# Nanobody against a Trp-rich bacterial protein: stepwise interface changes

The target is a TIGR02450 family Trp-rich protein from Bacteria; the sequence shown may be one domain of it. The binder is a nanobody (VHH) of 112 residues. Both chains are numbered sequentially as shown, not by an antibody scheme.

Target sequence: MINRYDQKYNRVHLLNKSKWTAIKKVNGWRHFMVKDVNKKNKTVEMFAVCDRKSMMTIDISELKPKKKWIRGWHLL

Starting design: EVQLVESGGGLVQAGGSLRLSCVASGIISDLEVMAWYRQPPGNERDWVATIVGDILLYADSVKGRFTVSRDNAKNTLYLQMNSLEPEDTATYYCWDFFRNIWGQGTLVTVSS

Structure prediction before any mutation:
């Protein structure tokens, strides 16, 4: 049986181009898309959809739904 | 491969309205995130409005006056501009996020 951590790593490639909404605005923006996934460092690069210059790199563990991020693009 | 062509600009009196169109042509696979920007004379390009899937986002300066919309059957993005002010004078550009491509721009001049 795949435990929670193994299942998370097995699905890391599914994060590429995934859509996310920040519960609290990040640098003035809420809507982001994952550009790149770094499996070795367990990080993602994300761009704000309204401003591609607004990029950030965060740990994959921070992309837990309903804590700081909601999967998909939503109006809050 | 994808080309964006804006139209609908022109001269209008303050308080008037214009509707801009942006037609996407070529090999089209995903136009889910598109935006309008504007460049006032002698200034940098400013964000105006973005359509993100079904979500409509606006700069504070245009909220309540401008409406962005899209006709997917025609691959066309629209900007309805109402209650125009001289400060809205600019070249308006259409932008596709995924491909990072711009149209040629369409000039809007709002006179007093």
């Amino acid at each position: 049986m795949i435990n929670r951590y193994d299942q998370k790593y097995n699905r890391v490639h599914l994060l590429n181009k995934s859509k996310w909404t920040a519960i609290k605005k990040v640098n003035g923006w809420r809507h982001f898309m994952v550009k790149d996934v770094n499996k070795k460092n367990k990080t993602v690069e994300m761009f704000a959809v309204c401003d591609r210059k607004s990029m950030m790199t965060i740990d994959i563990s921070e992309l837990k739904p309903k804590k700081k991020w909601i999967r998909g693009w939503h109006l809050l | 491969e994808v080309q964006l062509v804006e139209s609908g600009g022109g001269l209008v009196q303050a308080g008037g309205s214009l509707r801009l169109s942006c037609v996407a042509s070529g090999i089209i696979s995903d136009l889910e995130v598109m935006a309008w920007y504007r460049q006032p004379p002698g200034n940098e390009r400013d964000w105006v409005a973005t359509i993100v899937g079904d979500i409509l986002l606006y700069a504070d300066s245009v909220k309540g006056r401008f409406t962005v919309s899209r006709d997917n059957a025609k691959n066309t993005l629209y900007l309805q501009m109402n209650s125009l002010e001289p400060e809205d004078t600019a070249t308006y550009y259409c932008w596709d996020f995924f491909r990072n491509i711009w149209g040629q721009g369409t000039l809007v001049t709002v006179s007093s």

Everything below about structure and binding was computed; none of it was measured.

## The site

The nanobody sits on a patch built from the target's strand residues K19, H31, M33 and F47 and its loop residues W29, V49, C50, R52, W73, H74 and L75. The patch is largely greasy and aromatic, with positive charge at K19 and R52.

In the starting design, CDR1 placed E32 in a salt bridge with the target's K19 and V33 against W73. From the framework, the side chain of Y37 hydrogen-bonded to the backbone of C50, while W47 packed on W29 and C50. In CDR2, T50 met C50, V52 met V49 and W73, I55 covered W73, H74 and L75, and L57 touched H31. In CDR3, F97 packed on M33, F47, V49 and R52, and its backbone hydrogen-bonded to R52. Around it, F98 met M33, and W95 and N100 met R52.

Each step tested replacements on the running best, which changed only when a variant ranked higher.

## Step 1: V52L/I55F

V52L/I55F, both in CDR2, ranked higher than the starting design and became the running best. V52 had packed on the target's V49 and W73; L52 kept both and added H31. F55 held the same three residues as I55: W73, H74 and L75. Elsewhere, the binder's E32 lost its contact with W73, and W95 lost R52. A likely reason for the gain is that both new side chains are larger and still nonpolar, which suits a greasy, aromatic surface. The pair was tested together, so the credit is shared.

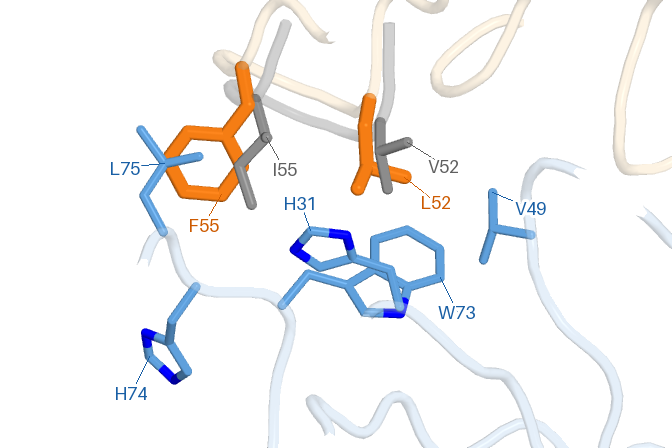
V52L/I55F beside the target's H31, V49, W73, H74 and L75, with the old side chains in gray, the new ones in orange and the target in blue. Dashes in these pictures mark polar contacts in a single prediction; a bond that most other predictions lack is treated as absent in the text.

## Step 2: L52R/F97Y

L52R/F97Y, one replacement in CDR2 and one in CDR3, was a far poorer predicted binder, and the running best stayed. L52 had packed on the target's H31, V49 and W73, and F97 on M33, F47, V49 and R52. The model could not place the variant with confidence, so its new contacts can't be read. Arginine probably cost something by putting a positive charge where a nonpolar side chain had sat, but the share due to tyrosine is unknown.

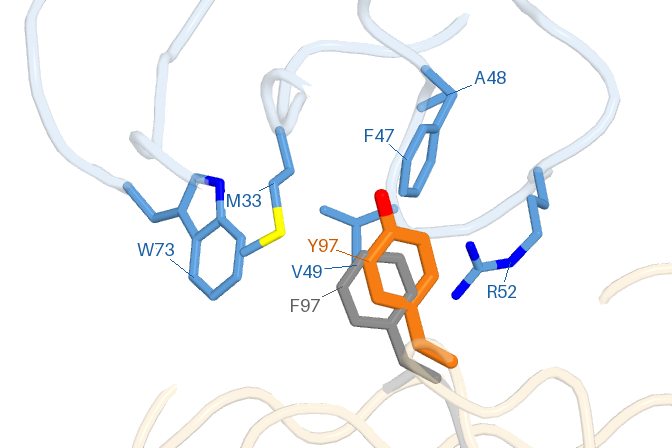
F97Y laid onto the earlier design's pose, near the target's M33, F47, V49, R52 and W73.

## Step 3: F98V/N100L

For F98V/N100L, both in CDR3, the predicted effect was strongly negative, and the design was not carried forward. In the running best, F98 packed on the target's M33 and N100 on R52. No reliable pose came back for the variant. One plausible cause is that valine is smaller than phenylalanine and not aromatic, while leucine gives up the polar group of asparagine beside a charged arginine. The two effects cannot be separated here.

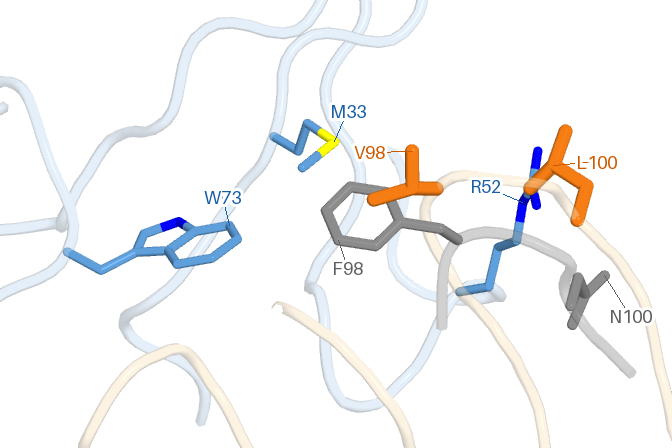
F98V/N100L near the target's M33, R52 and W73.

## Step 4: T50V/W95Q/F97L

T50V/W95Q/F97L, one CDR2 and two CDR3 replacements, ranked lower than the running best, which was kept. V50 held the target's C50 and added V49. Q95 had only a slight contact with R52, much as W95 had. The clearest change was at 97: leucine kept the backbone hydrogen bond to R52 but lost the side-chain packing on M33, F47, V49 and R52. New contacts from the binder's V33 to M33, and from F98 to K17 and the backbone of F98 to R52, did not make up the difference. The loss of the aromatic ring at 97 may explain the drop, though three replacements came together.

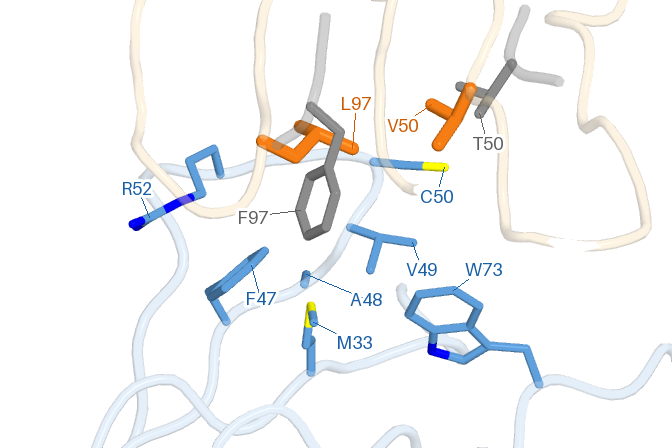
T50V/F97L near the target's M33, F47, V49, C50, R52 and W73.

## Step 5: F55M/F97Y

F55M/F97Y, in CDR2 and CDR3, was predicted to be severely harmful, so the running best did not change. F55 had covered the target's W73, H74 and L75, and F97 had filled the area around M33, F47, V49 and R52. The variant had no trustworthy pose to compare. Methionine is nonpolar but has no ring, which may suit this tryptophan and histidine surface less well. How much of the fall belongs to each position is open.

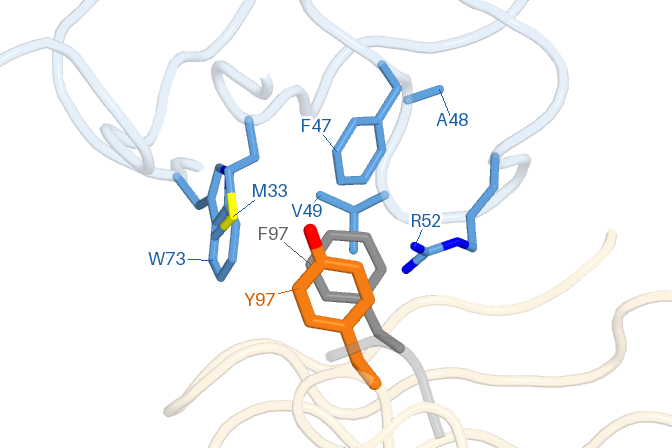
F97Y near the target's M33, F47, V49, R52 and W73.

## Step 6: T50S/F97Y

T50S/F97Y, again one replacement in CDR2 and one in CDR3, was a poorer predicted binder, and the running best stood. S50 made only a faint contact with the target's C50, where T50 had packed on it. Y97 kept V49, R52 and the backbone hydrogen bond to R52, but lost M33 and F47. The binder's W95 regained R52. Tyrosine's added hydroxyl is polar, which probably sits poorly against the nonpolar M33 and F47; serine's smaller size may also have contributed.

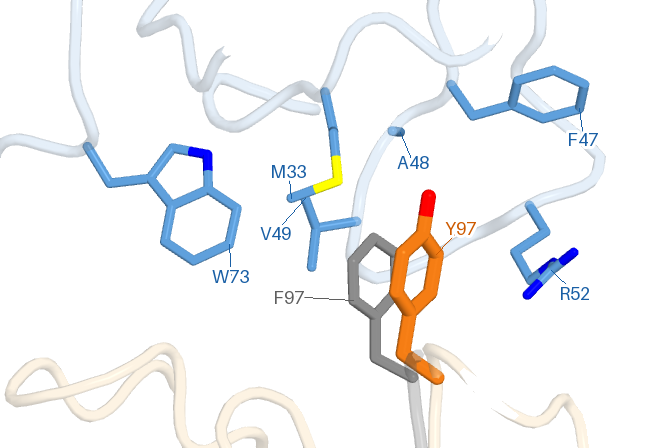
F97Y near the target's M33, F47, V49, R52 and W73.

## Step 7: L52P/F98L

L52P/F98L, in CDR2 and CDR3, ranked far lower than the running best and was dropped. L52 had packed on the target's H31, V49 and W73, and F98 on M33. The variant's placement was too uncertain to show what replaced those contacts. Proline restricts the backbone and is a poor substitute for leucine's flexible side chain, a likely source of trouble in CDR2. F98L also removed an aromatic ring, so the blame cannot be assigned.

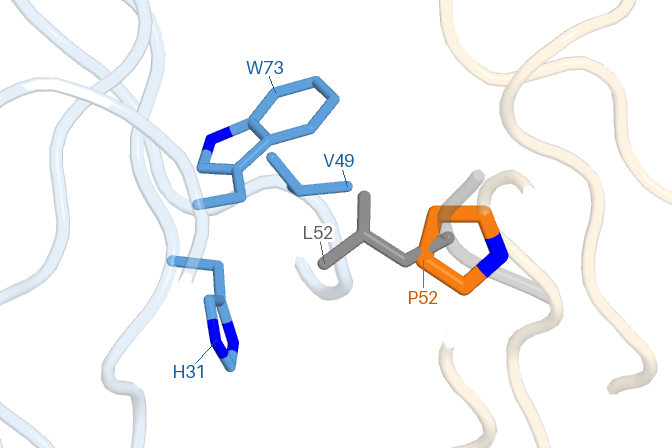
L52P laid onto the earlier design's pose, near the target's H31, V49 and W73.

## Step 8: L52D/F55W

With L52D/F55W, both in CDR2, the predicted effect was negative and large, and the running best was retained. The replaced side chains had together covered the target's H31, V49, W73, H74 and L75. Their successors could not be confidently positioned. Aspartate puts a charge in place of a nonpolar side chain, which probably hurt. Tryptophan keeps an aromatic character at 55 but is bulkier, and its own effect remains unknown.

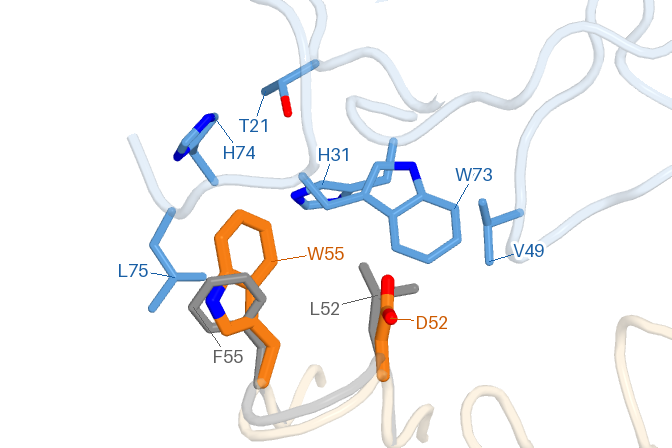
L52D/F55W laid onto the earlier design's pose, near the target's H31, V49, W73, H74 and L75.

## Step 9: D30N/G53E

D30N/G53E, in CDR1 and CDR2, was a better predicted binder and became the running best. Neither D30 nor N30 had a steady contact with the target. G53 had none either, but E53 formed a salt bridge with the target's K19 and packed on W73. The binder's E32 gave up its own salt bridge with K19, so that pairing moved from one glutamate to the other. F55 also reached H31, and W95 regained R52. The contacts point to E53, whose negative charge suits K19, though D30N was never tested alone.

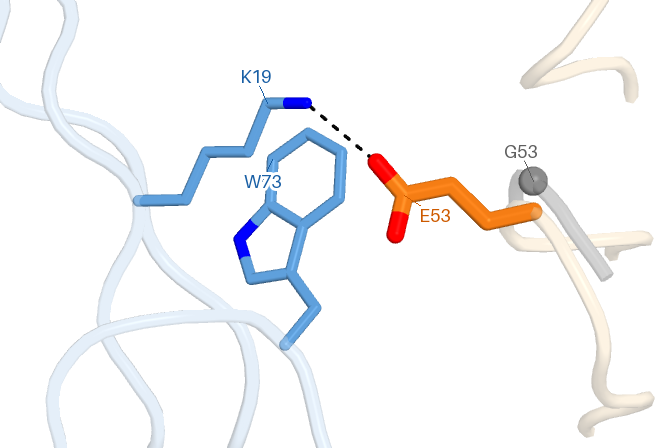
G53E near the target's K19 and W73.

## Step 10: F55N/N100S

F55N/N100S, in CDR2 and CDR3, was predicted to be harmful, and the running best remained. F55 had packed on the target's H31, W73, H74 and L75. The side chain of N55 made a hydrogen bond to the backbone of W73 but packed only on L75. S100 had just a slight contact with R52, where N100 had packed, and the binder's W95 lost R52. The likely reason is that one hydrogen bond did not repay the lost aromatic packing at 55.

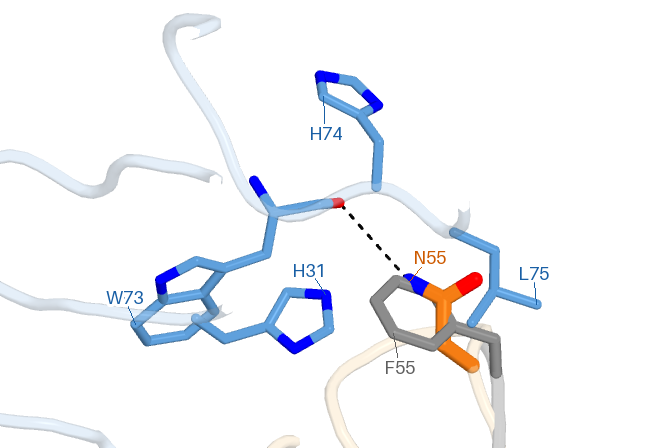
F55N near the target's H31, W73, H74 and L75.

## Step 11: L52T/F97L

L52T/F97L, in CDR2 and CDR3, ranked far below the running best, which was kept. By this point L52 packed on the target's H31 and W73, and F97 had added W73 to M33, F47, V49 and R52. The variant gave no dependable pose. Threonine is smaller and more polar than leucine, and leucine lacks the ring of phenylalanine, so both replacements probably weakened nonpolar packing.

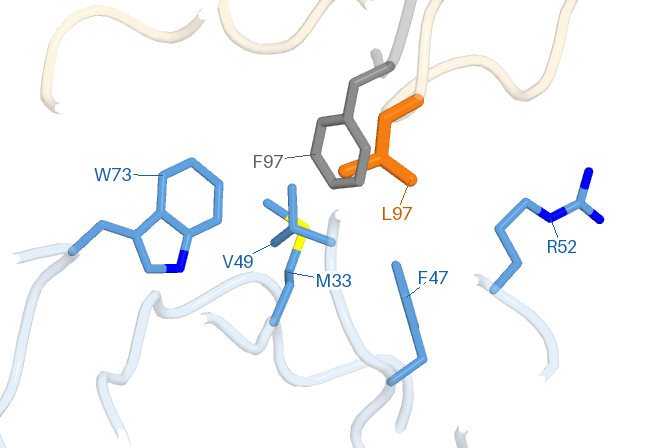
F97L near the target's M33, F47, V49, R52 and W73.

## Step 12: F97W/F98I/N100Q

F97W/F98I/N100Q, all in CDR3, was a much poorer predicted binder and went no further. F97 had held M33, F47, V49, R52 and W73 on the target, F98 had lightly met M33 and W73, and N100 had packed on R52. Where the new side chains would sit is unclear. Tryptophan is aromatic but larger than phenylalanine, so size may matter at 97 as well as the ring. Three replacements at once leave that unproven.

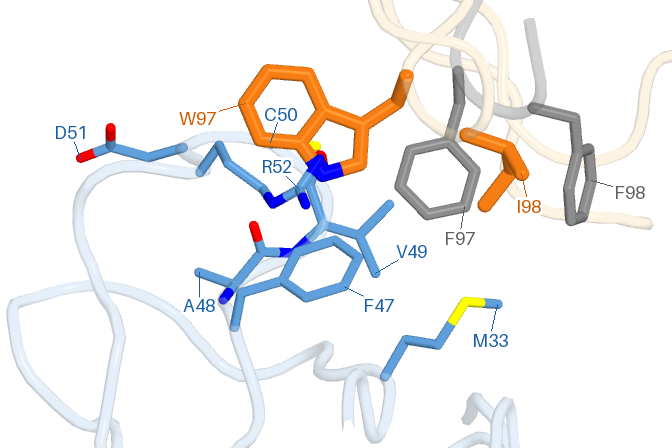
F97W/F98I near the target's M33, F47, V49, C50, D51 and R52.

## Step 13: L52K/L57D

L52K/L57D, both in CDR2, was predicted to be very harmful, leaving the running best in place. L52 had packed on the target's H31 and W73, and L57 on H31. No pose was convincing enough to read. Both replacements put a charge where a nonpolar side chain had been, which is the probable reason, but the split between them is unknown.

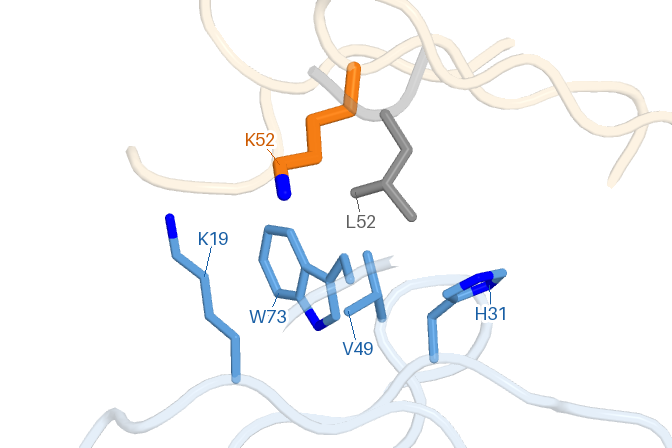
L52K laid onto the earlier design's pose, near the target's K19, H31, V49 and W73.

## Step 14: L57T/F98Y/N100D

L57T/F98Y/N100D, one CDR2 and two CDR3 replacements, ranked higher and became the running best. The contacts do not explain this, since most of them thinned. T57 only grazed the target's H31, where L57 had packed, and D100 only grazed R52, where N100 had packed. Y98 kept the light contacts of F98 with M33 and W73 and added a light one with K19. The binder's W95 lost R52. Aspartate's negative charge near the positive R52 may have helped, but that is a guess about one of three replacements.

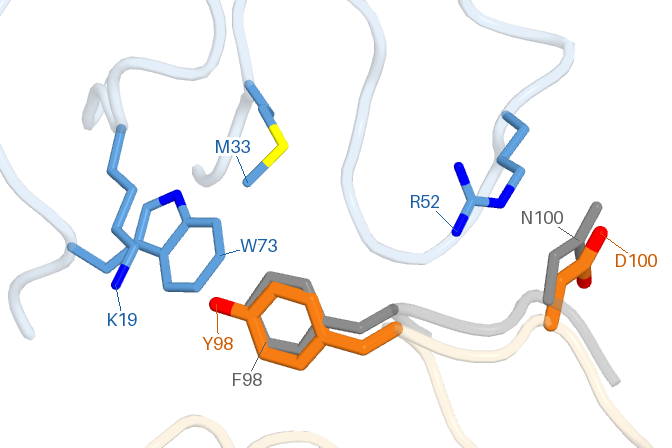
F98Y/N100D near the target's K19, M33, R52 and W73.

## Step 15: L52P/F55I

For L52P/F55I, both in CDR2, the predicted effect was heavily negative, and the running best held. L52 had met the target's H31 and W73, and F55 had met H31, W73, H74 and L75. The variant's pose could not be trusted. Proline's rigid backbone is again a reasonable suspect, and isoleucine removes the ring at 55; the two were not tested apart.

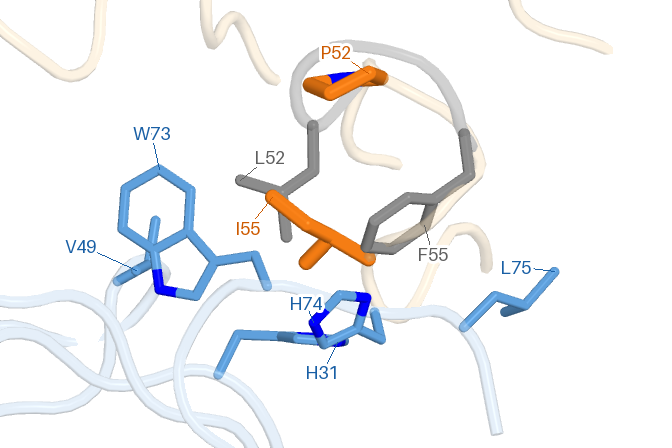
L52P/F55I laid onto the earlier design's pose, near the target's H31, V49, W73, H74 and L75.

## Step 16: L52F/F97M

L52F/F97M, in CDR2 and CDR3, ranked far lower, and the running best was unchanged. Both new side chains are nonpolar, so polarity cannot account for the result. L52 had packed on the target's H31 and W73, and F97 on M33, F47, V49, R52 and W73, but the variant had no firm pose for comparison. Phenylalanine may be too bulky at 52, and methionine lacks a ring at 97; either or both could be responsible.

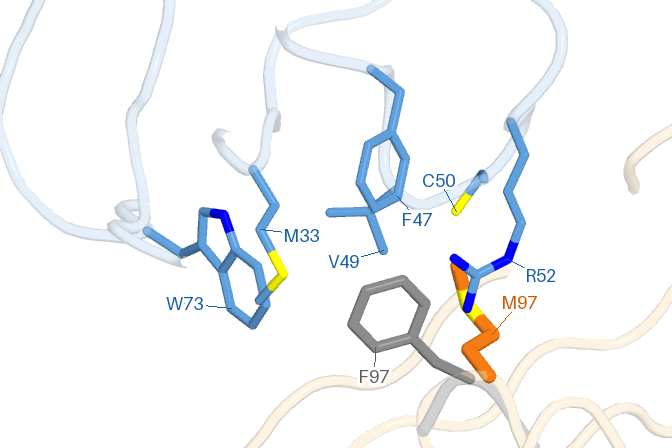
F97M laid onto the earlier design's pose, near the target's M33, F47, V49, C50, R52 and W73.

## Step 17: V33I/F55I

V33I/F55I, in CDR1 and CDR2, was a poorer predicted binder and was not carried forward. I33 packed on the target's W73 just as V33 had. I55 kept W73, H74 and L75 but lost H31. Elsewhere, the binder's L52 gained V49, while F97 lost W73. The missing aromatic ring at 55 is the likelier cause, since the contact at 33 did not change, but the pair was not separated.

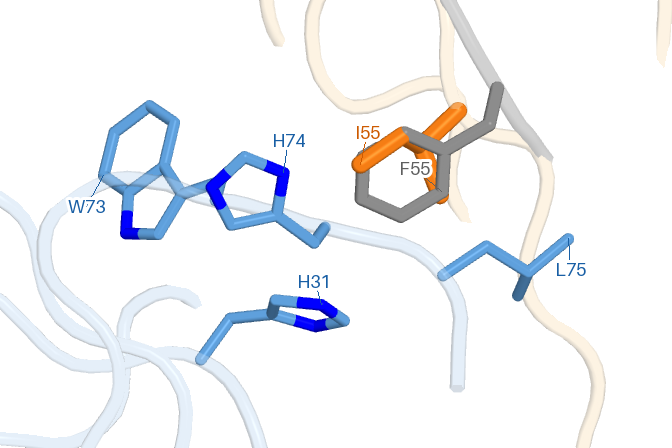
F55I near the target's H31, W73, H74 and L75.

## The overall best

The best design was the one reached at step 14. It carries D30N/V52L/G53E/I55F/L57T/F98Y/N100D relative to the start, and it ranked far higher than the starting design. Its modelled interface is confident.

Final design: EVQLVESGGGLVQAGGSLRLSCVASGIISNLEVMAWYRQPPGNERDWVATILEDFLTYADSVKGRFTVSRDNAKNTLYLQMNSLEPEDTATYYCWDFYRDIWGQGTLVTVSS

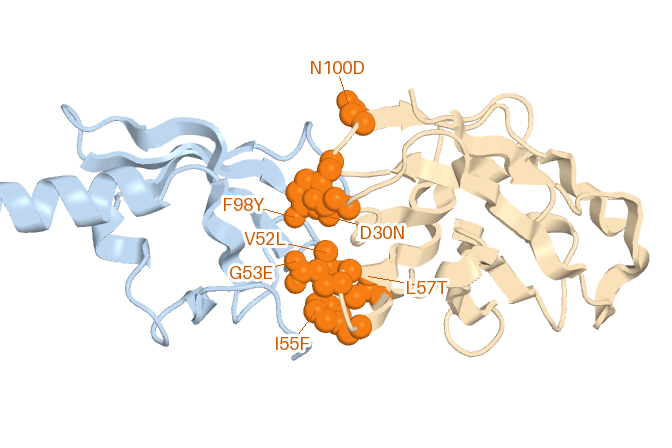
The whole final complex, with the target in pale blue, the binder in pale orange and the side chains that differ from the start as orange spheres.

## What this target wants from a binder

The predictions favor a mostly nonpolar, aromatic interface with one well-placed negative charge. Position 97 in CDR3 is the center of it. Phenylalanine there packs on the target's M33, F47, V49, R52 and W73, and every variant with tyrosine, leucine, tryptophan or methionine ranked lower. All of them carried other replacements too, but the pattern supports keeping phenylalanine.

Position 55 in CDR2 also favors phenylalanine, which covers H31, W73, H74 and L75. Methionine, tryptophan, asparagine and isoleucine all appeared in lower-ranked variants, again with partners. At 52, leucine is the favored side chain. Arginine, lysine, aspartate, threonine, proline and phenylalanine all came with large predicted losses, so both polarity and shape seem to matter, though none was tested alone.

At 53, glutamate is favored for its salt bridge with K19 and its contact with W73, on the evidence of a single step. V33, Y37, W47 and T50 complete the interface. Y37 and W47 were never varied, and changes at 33 and 50 appeared only in lower-ranked combinations, so keeping all four is the cautious choice.

The edges look more tolerant. Threonine at 57, tyrosine at 98 and aspartate at 100 were accepted together, while valine, leucine and isoleucine at 98 appeared only in variants that ranked far lower. What the predictions advise against most clearly is placing charge or proline at 52, or giving up the phenylalanines at 55 and 97.